Biochemist: A binder on a protein surface has to displace water, cover greasy side chains and find partners for the polar groups it buries. How does that work on the strands and loops of FabZ, the 3-hydroxyacyl-[acyl-carrier-protein] dehydratase of Buchnera aphidicola subsp. Acyrthosiphon pisum?

The target sequence is: MNVINNTLNIKKIFKILPHRYPFLLIDRVLNFEKFKYLQAIKNCSINEPYFQGHFSNEPVFPGVLIIESMAQAASILIYKSTGELNINKLYYFVGVDDTRFKKIAIPGDQIFIKVTILKSNKNILIFKNIAVVNNDIICKSKIVFAKKYLF

The starting minibinder, 94 residues long, is: GKEELKEVVIKALDKQIKKYKGVDVDVEKKADIEIKEEKDEVKVHAELEYDDKYIEVLLQIGKSVSLEEVEKKLNEIIEEKFKNGIYYIIGEIN

Structure prediction before any mutation:
């Protein structure tokens, strides 16, 4: 009972994203559709370094790292859509808008991340994003890229 | 047709959400359901957001499969996934 999907394992992600430990957050891409959306997984483990300092008696996955995870997922979608491996060649990351943190994520949680292209024109690329644990939305956000015309 | 398949998907989601979450959700109103017919298959993409919850279903259905069989197998797929706490459902019905 398998649906054809566009999965990417960690080895394939290594070839797309320049991020490495401890800044590479996306563990797996579950599916994507070029120029539309991408679904990805971030697994939270007690062994990740930021839980030592955030916070020593109460580990909580930092909200800003949820946003970073969404940005990494968006970068993978941009590559799969355009073929360009270096997102910095095409775009400036210029903003985060309409962000709400609704629930925390903790070690043991699997964060489902969906990034969807909301707007794309010659100047700007906007993603509408959600992060979900189980079926609870824990974060909503928009990520804004400005397009470079130098290349 | 597409409309009958959409109704099957809506009914299955409504049934399983009520069973496993104990709530009545107006799935017909709240769900975004896209159906694409291709050469050998039909693809269904359903997204549902309600009360800060999120459920997503991606289906690939063989064109020779009856609506009755789709309804049966879809309910089985959703039920198994919900039992295991999985709400991003990718399934195939042949």
């Amino acid at each position: 009972m398998n649906v054809i999907n566009n999965t990417l394992n960690i080895k394939k992600i290594f070839k797309i994203l320049p991020h490495r430990y401890p800044f590479l957050l996306i563990d797996r891409v579950l599916n994507f559709e070029k120029f539309k959306y991408l679904q990805a997984i971030k697994n939270c483990s007690i062994n990740e370094p930021y839980f030592q300092g955030h916070f020593s008696n109460e580990p909580v996955f930092p909200g800003v790292l949820i946003i970073e995870s969404m940005a990494q997922a968006a970068s993978i979608l941009i590559y799969k859509s355009t073929g360009e491996l270096n997102i910095n060649k095409l775009y400036y990351f210029v903003g985060v808008d309409d962000t709400r943190f609704k629930k925390i994520a903790i070690p043991g949680d699997q964060i489902f991340i969906k990034v969807t292209i909301l707007k794309s024109n010659k100047n700007i690329l906007i993603f509408k994003n959600i992060a979900v644990v189980n079926n609870d939305i824990i974060c909503k956000s928009k990520i804004v890229f400005a397009k470079k015309y130098l290349f | 047709g597409k409309e009958e398949l959409k109704e099957v998907v809506i009914k299955a989601l409504d049934k399983q959400i009520k069973k496993y979450k104990g709530v009545d959700v107006d799935v017909e109103k709240k769900a975004d359901i896209e159906i694409k017919e291709e050469k050998d298959e039909v693809k269904v993409h359903a997204e549902l957001e309600y009360d800060d919850k999120y459920i997503e279903v991606l289906l690939q259905i063989g064109k020779s499969v009856s609506l009755e069989e789709v309804e049966k197998k879809l309910n089985e797929i959703i039920e198994e996934k919900f039992k295991n706490g999985i709400y991003y459902i990718i399934g195939e019905i042949n």

Structural biologist: The structures and binding effects here all come from computation, so treat them as plausible estimates rather than measurements. Each round mutates the best binder so far, called the reference, and is judged against it.

Biochemist: What does Glu49Lys, in the binder's second strand, do?

Structural biologist: It is predicted to be tolerated, leaving the starting design as the reference. Glutamate lies against the target's Ile137 and pairs with its Lys140. Lysine gives up both and sits near the target's like-charged Lys128. New packing by binder Tyr88 and Ile90 on target Ile41 and Leu30 may compensate.

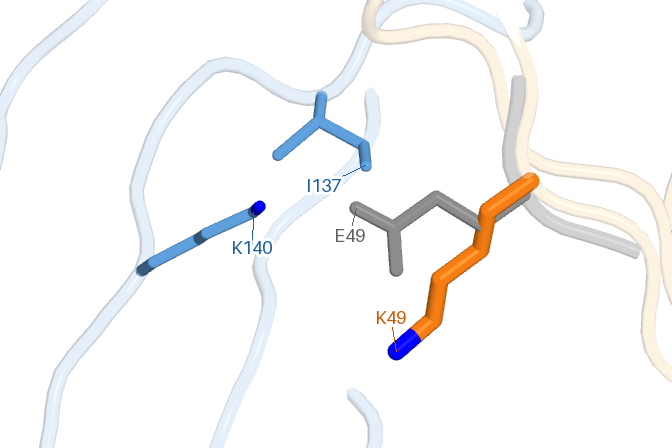
Glu49Lys with target Ile137 and Lys140; close-ups show the old side chain gray, the new one orange and target residues blue. The close-ups each come from a single predicted structure, whose polar contacts are dashed; only those that persist from model to model count as bonds in the text.

Biochemist: And Glu34Asp, in the first strand?

Structural biologist: The prediction is neutral, so it is not kept. The shorter acid loses a salt bridge to the target's Lys36, which suggests that this pair contributes little.

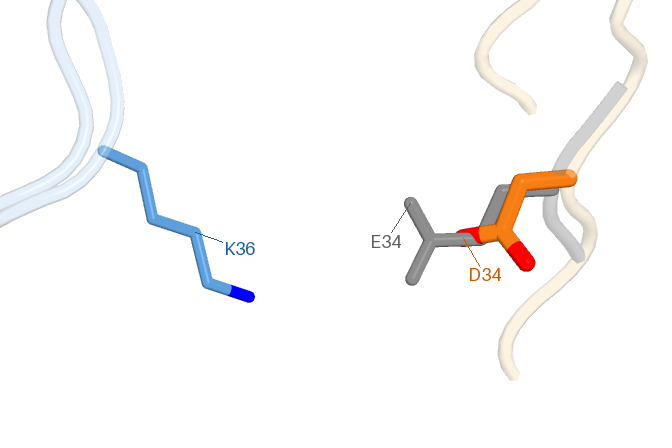
Glu34Asp beside target Lys36.

Biochemist: What about Tyr54Thr in the third strand, with Ile90Trp and Gly91Tyr in the fourth?

Structural biologist: Together they are predicted to be severely damaging. In the reference, Tyr54 covers the target's Phe112, Ile130, Val132 and Ile137, hydrogen bonds to its Lys114, and pairs backbone to backbone with its Asn135. The other two positions have little contact. The mutant cannot be placed reliably, so lost aromatic packing and added bulk both remain possible causes.

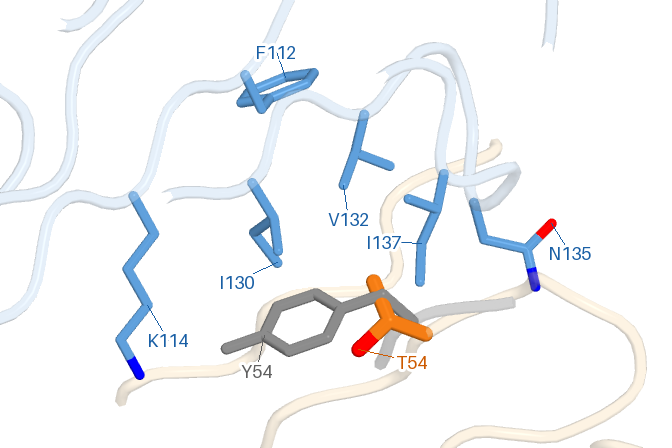
Tyr54Thr among target Phe112, Lys114, Ile130, Val132 and Ile137.

Biochemist: How do Tyr54His, Ile55Val and Glu92Gln fare?

Structural biologist: This set is predicted to be damaging. Histidine keeps the backbone bond and most packing but loses the target's Phe112 and Lys114. Position 55 still only grazes target Asn135, position 92 leaves target Val3, and binder Lys21 loses its hydrogen bond. A smaller, more polar ring may suit the greasy patch less, though its effect is not isolated.

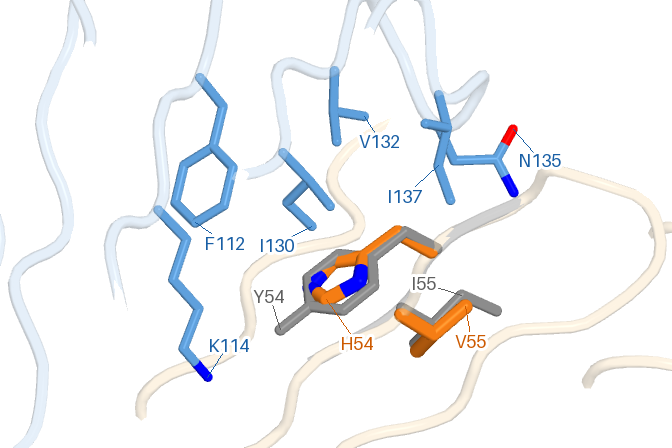
Tyr54His and Ile55Val with target Phe112, Lys114, Val132 and Asn135.

Biochemist: Suppose the only mutation is Glu49Ala?

Structural biologist: That is predicted to be damaging. Alanine reaches neither Ile137 nor Lys140 on the target. Lysine loses those contacts without penalty, so the salt bridge cannot be the whole explanation; side-chain length may matter, or the packing gained elsewhere with lysine.

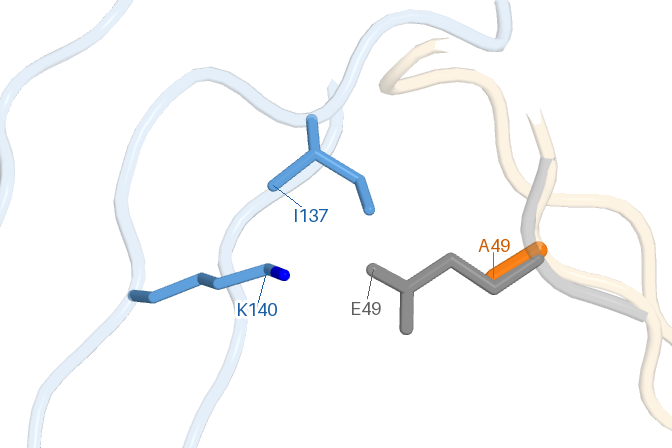
Glu49Ala near target Ile137 and Lys140.

Biochemist: What happens with Lys21Arg, in the first helix?

Structural biologist: Arginine is predicted to be tolerated, without displacing the reference. It preserves the hydrogen bond to the target's Asn135 and adds packing there. Meanwhile, binder His45 replaces Tyr54 as a hydrogen-bond partner of target Lys114.

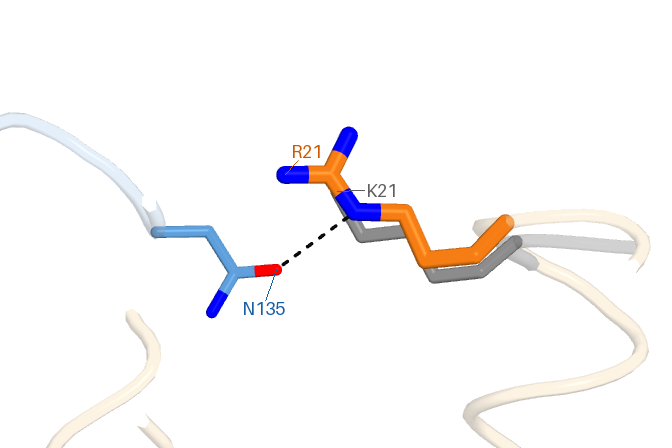
Lys21Arg beside target Asn135.

Biochemist: And Lys36Leu, Glu49Tyr and Tyr54Leu together?

Structural biologist: They are predicted to be strongly damaging. Binder positions 36 and 49 lose their salt bridges to target Glu33 and Lys140, although Tyr49 rests on the target's Ile130 and Ile137. Leu54 keeps its backbone bond but packs against only target Val132. Hydrophobic character alone may not replace a broad ring, but the three effects are entangled.

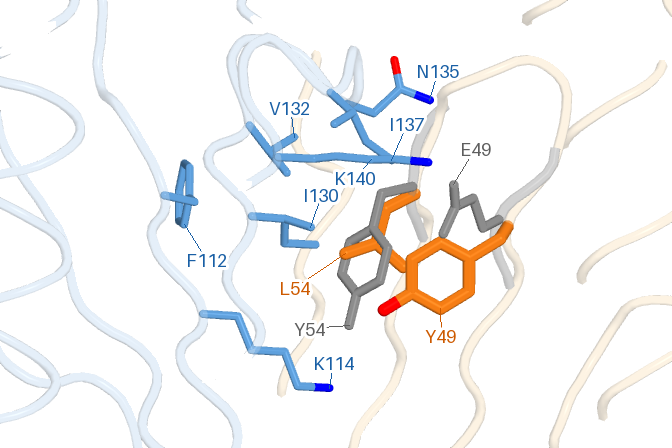
Tyr54Leu and Glu49Tyr with target Phe112, Ile130, Val132, Ile137 and Lys140.

Biochemist: What does Glu92Phe do in the fourth strand?

Structural biologist: Predicted binding is essentially unchanged. Packing moves from the target's Val3 to its Asn2, and this end of the target chain apparently offers a ring no extra reward.

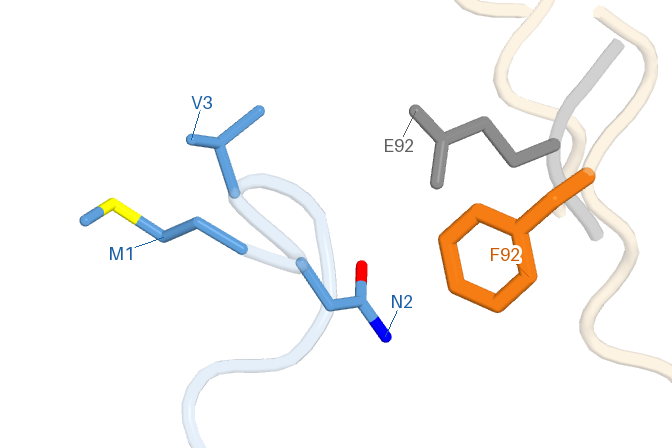
Glu92Phe near target Met1, Asn2 and Val3.

Biochemist: How about Lys53Leu, in the third strand?

Structural biologist: The mutation is predicted to be damaging. Leucine still touches the target's Asn135 and removes a like charge near its Lys103, but it cannot form lysine's salt bridge to target Asp136. That loss probably outweighs the relief.

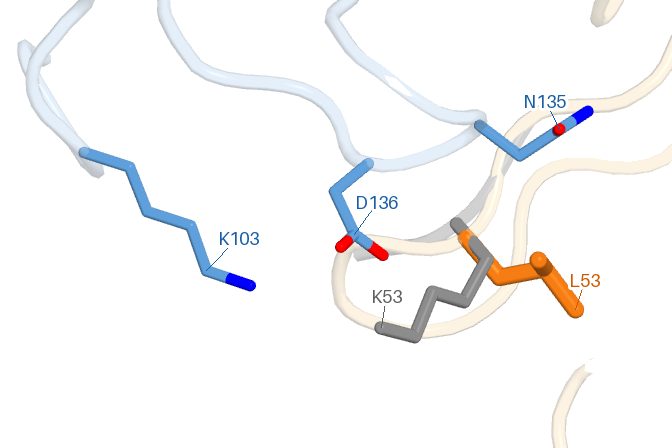
Lys53Leu with target Lys103, Asn135 and Asp136.

Biochemist: And Lys53Val?

Structural biologist: Valine is also predicted to be damaging. Though generally comfortable in strands, it loses the salt bridge and only brushes target Asn135. Both replacements also break the bond from binder Tyr54 to target Lys114, but the missing charge is the more direct explanation.

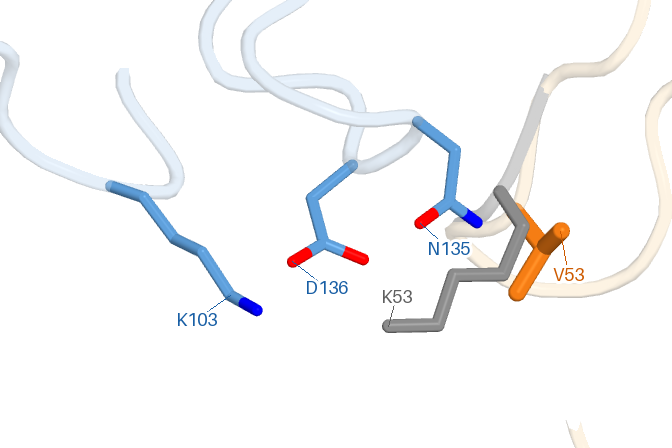
Lys53Val with target Lys103, Asn135 and Asp136.

Biochemist: What comes of Lys21Phe, Tyr87Phe and Tyr88Phe?

Structural biologist: The trio is predicted to be tolerated and is not adopted. Phe21 trades a hydrogen bond for packing on target Asn135. Phe87, in a loop, stays against the target's Asn134 and Asn135. Phe88 keeps target Phe112 and adds its Val132, while binder Tyr54 slips off Phe112. Neither removed hydroxyl seems essential here.

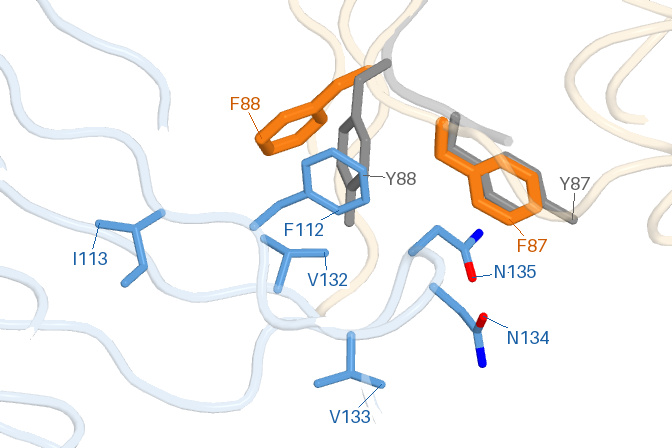
Tyr88Phe and Tyr87Phe with target Phe112, Val132, Asn134 and Asn135.

Biochemist: What about a round of Tyr54Phe, Ile55Thr and Tyr88Phe?

Structural biologist: It too is predicted to be tolerated, with no gain. Phe54 retains the backbone bond and the target's Ile130, Val132 and Ile137, while losing its Phe112 and Lys114. Thr55 remains peripheral, and Phe88 still meets target Phe112. Histidine at 54 makes the same contacts in a damaging set, so ring hydrophobicity or the accompanying mutations may explain the difference.

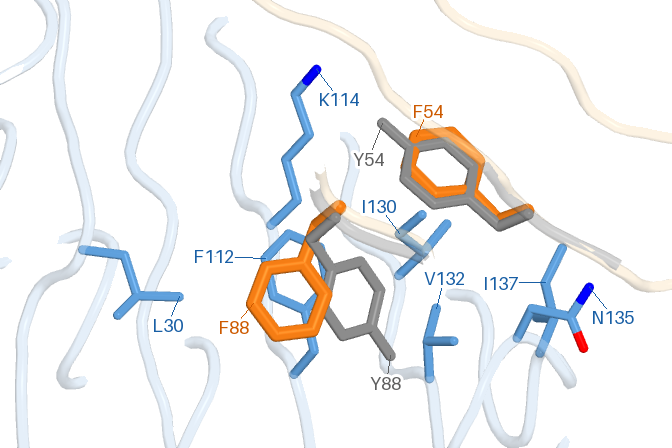
Tyr54Phe and Tyr88Phe among target Phe112, Ile130, Val132 and Ile137.

Biochemist: And Glu92Asp?

Structural biologist: A neutral result is predicted. Aspartate lets go of the target's Val3 and finds no lasting partner, again suggesting that this side chain matters little.

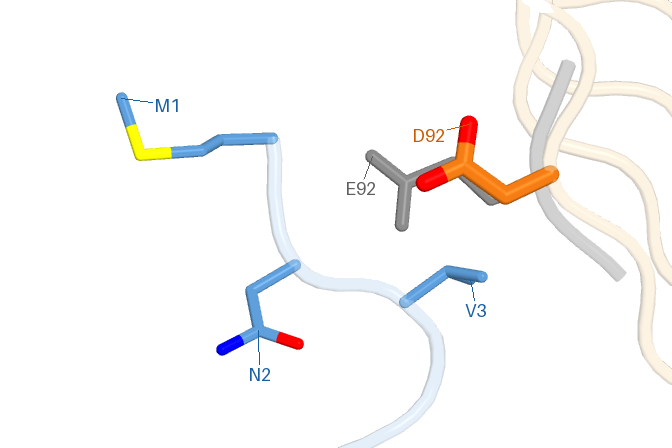
Glu92Asp near target Met1, Asn2 and Val3.

Biochemist: How do Lys21Gln, Tyr87Phe and Ile90Asn turn out?

Structural biologist: They are predicted to be advantageous, and all three enter the reference. Gln21 keeps the hydrogen bond to target Asn135, and Phe87 keeps the loop packing. Where Ile90 merely skims the target's Asn5, Asn90 lies against its Ile4 and hydrogen bonds to its Gln39. Binder Tyr88 also gains target Ile41. The new pairing of amides is a plausible cause, but no single mutation can take the credit.

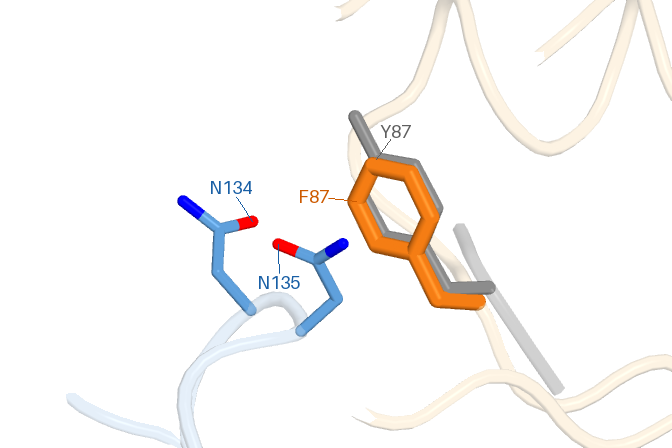
Tyr87Phe beside target Asn134 and Asn135.

Biochemist: From that reference, what do Glu47Gln, Tyr54Val and Ile55His do?

Structural biologist: The combination is predicted to be severely damaging, and no dependable bound arrangement emerges. It removes the charge that pairs with target Lys114 and the ring covering the hydrophobic patch, while altering a marginal neighbor. Either loss could matter, but there are no new contacts to judge from.

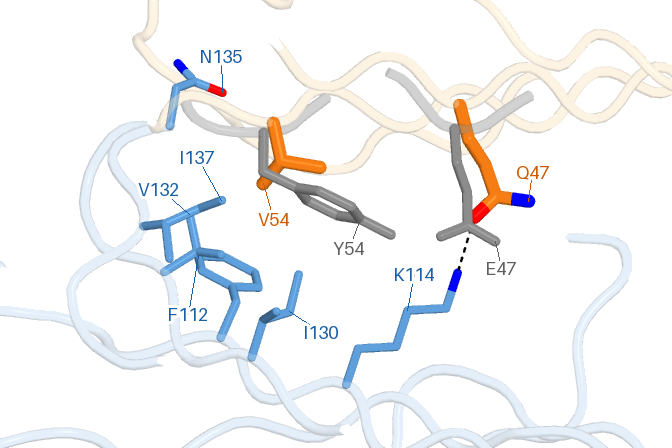
Tyr54Val and Glu47Gln with target Phe112, Lys114, Val132 and Ile137.

Biochemist: And Glu49Asp, Ile55Lys and Glu92Val?

Structural biologist: These are predicted to be strongly damaging. Yet Asp49 keeps the salt bridge to target Lys140, Lys55 gains a hydrogen bond to target Asn135, and Val92 meets target Asn2. Packing is lost between position 49 and target Ile137, and between binder Tyr54 and target Phe112, while binder Phe87 and Tyr88 also change contacts. These shifts do not readily explain so large a drop.

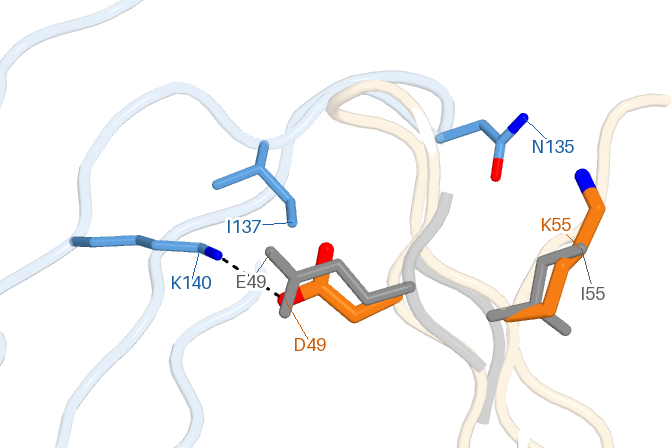
Glu49Asp and Ile55Lys with target Asn135, Ile137 and Lys140.

Biochemist: What does Leu58Ile do in the third strand?

Structural biologist: It is predicted to be advantageous and joins the reference. Both isomers rest against the target's Tyr37, but binder Asn90 now also touches and hydrogen bonds to target Asn31. Perhaps the beta-branched side chain steadies its strand and helps position the neighboring one.

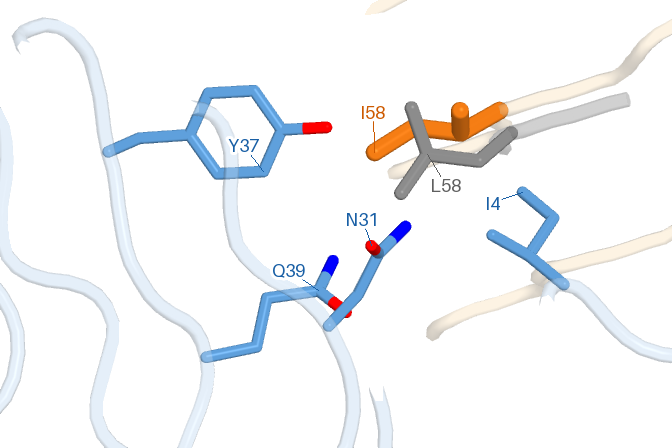
Leu58Ile with target Ile4, Asn31, Tyr37 and Gln39.

Biochemist: What about Glu49Met, Lys53Tyr and Gly91Asp?

Structural biologist: That round is predicted to be heavily damaging. Met49 lies on the target's Ile130 and Ile137, but the salt bridges to its Lys140 and Asp136 disappear, and Tyr53 and Asp91 make only glancing contact. Binder Ile58 also leaves target Tyr37. This fits the earlier cost of replacing Lys53, without isolating it.

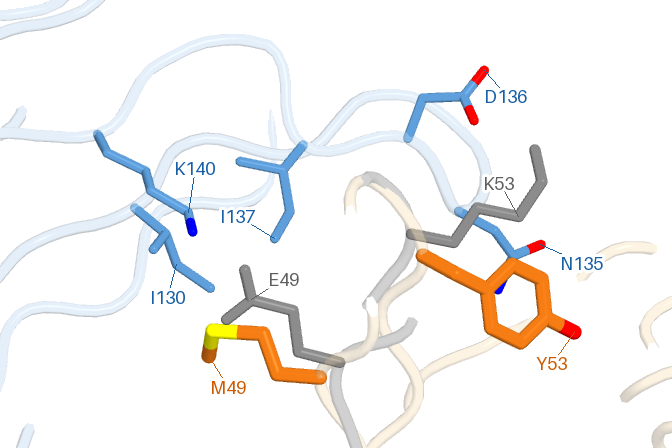
Glu49Met and Lys53Tyr with target Ile130, Asp136, Ile137 and Lys140.

Biochemist: Which design comes out best overall?

Structural biologist: The one carrying Lys21Gln, Leu58Ile, Tyr87Phe and Ile90Asn. It is predicted to be far better than the start, with a confidently modelled interface.

Its sequence is: GKEELKEVVIKALDKQIKKYQGVDVDVEKKADIEIKEEKDEVKVHAELEYDDKYIEVILQIGKSVSLEEVEKKLNEIIEEKFKNGIFYINGEIN

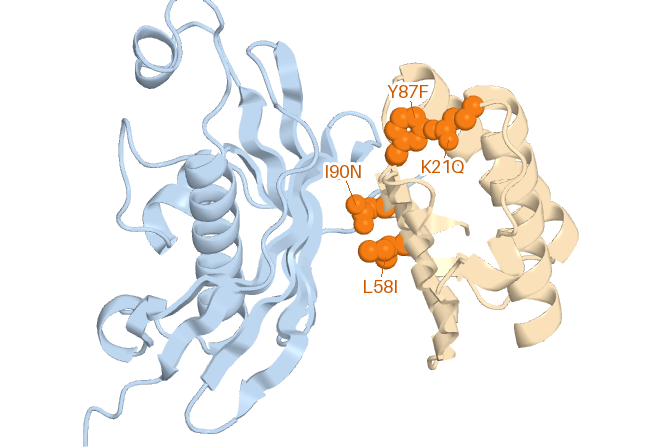
The final complex, with the target pale blue, the binder pale orange and side chains that differ from the start as orange spheres.

Biochemist: So what does this target want from a binder?

Structural biologist: The predictions favor backbone pairing from binder Asp52 and Tyr54 to target Ile137 and Asn135, with tyrosine or phenylalanine at 54 covering the hydrophobic patch. Around it they favor complementary charges, most clearly binder Lys53 against target Asp136. The best design also keeps Glu47 and Glu56 against target Lys114, Asp52 against target Lys102, and Glu49 against target Lys140, although lysine is tolerated at 49.

Further along, the predictions favor Ile58 on target Tyr37, and the combination of Gln21 and Phe87 by target Asn135 with Asn90 bonding to target Asn31 and Gln39. An aromatic ring at 88 covers target Phe112, while binder positions 34 and 92 accept the single changes tried. The things to avoid are alanine at 49, hydrophobic replacements for Lys53 and, on the evidence of combined mutations only, smaller or more polar side chains at 54.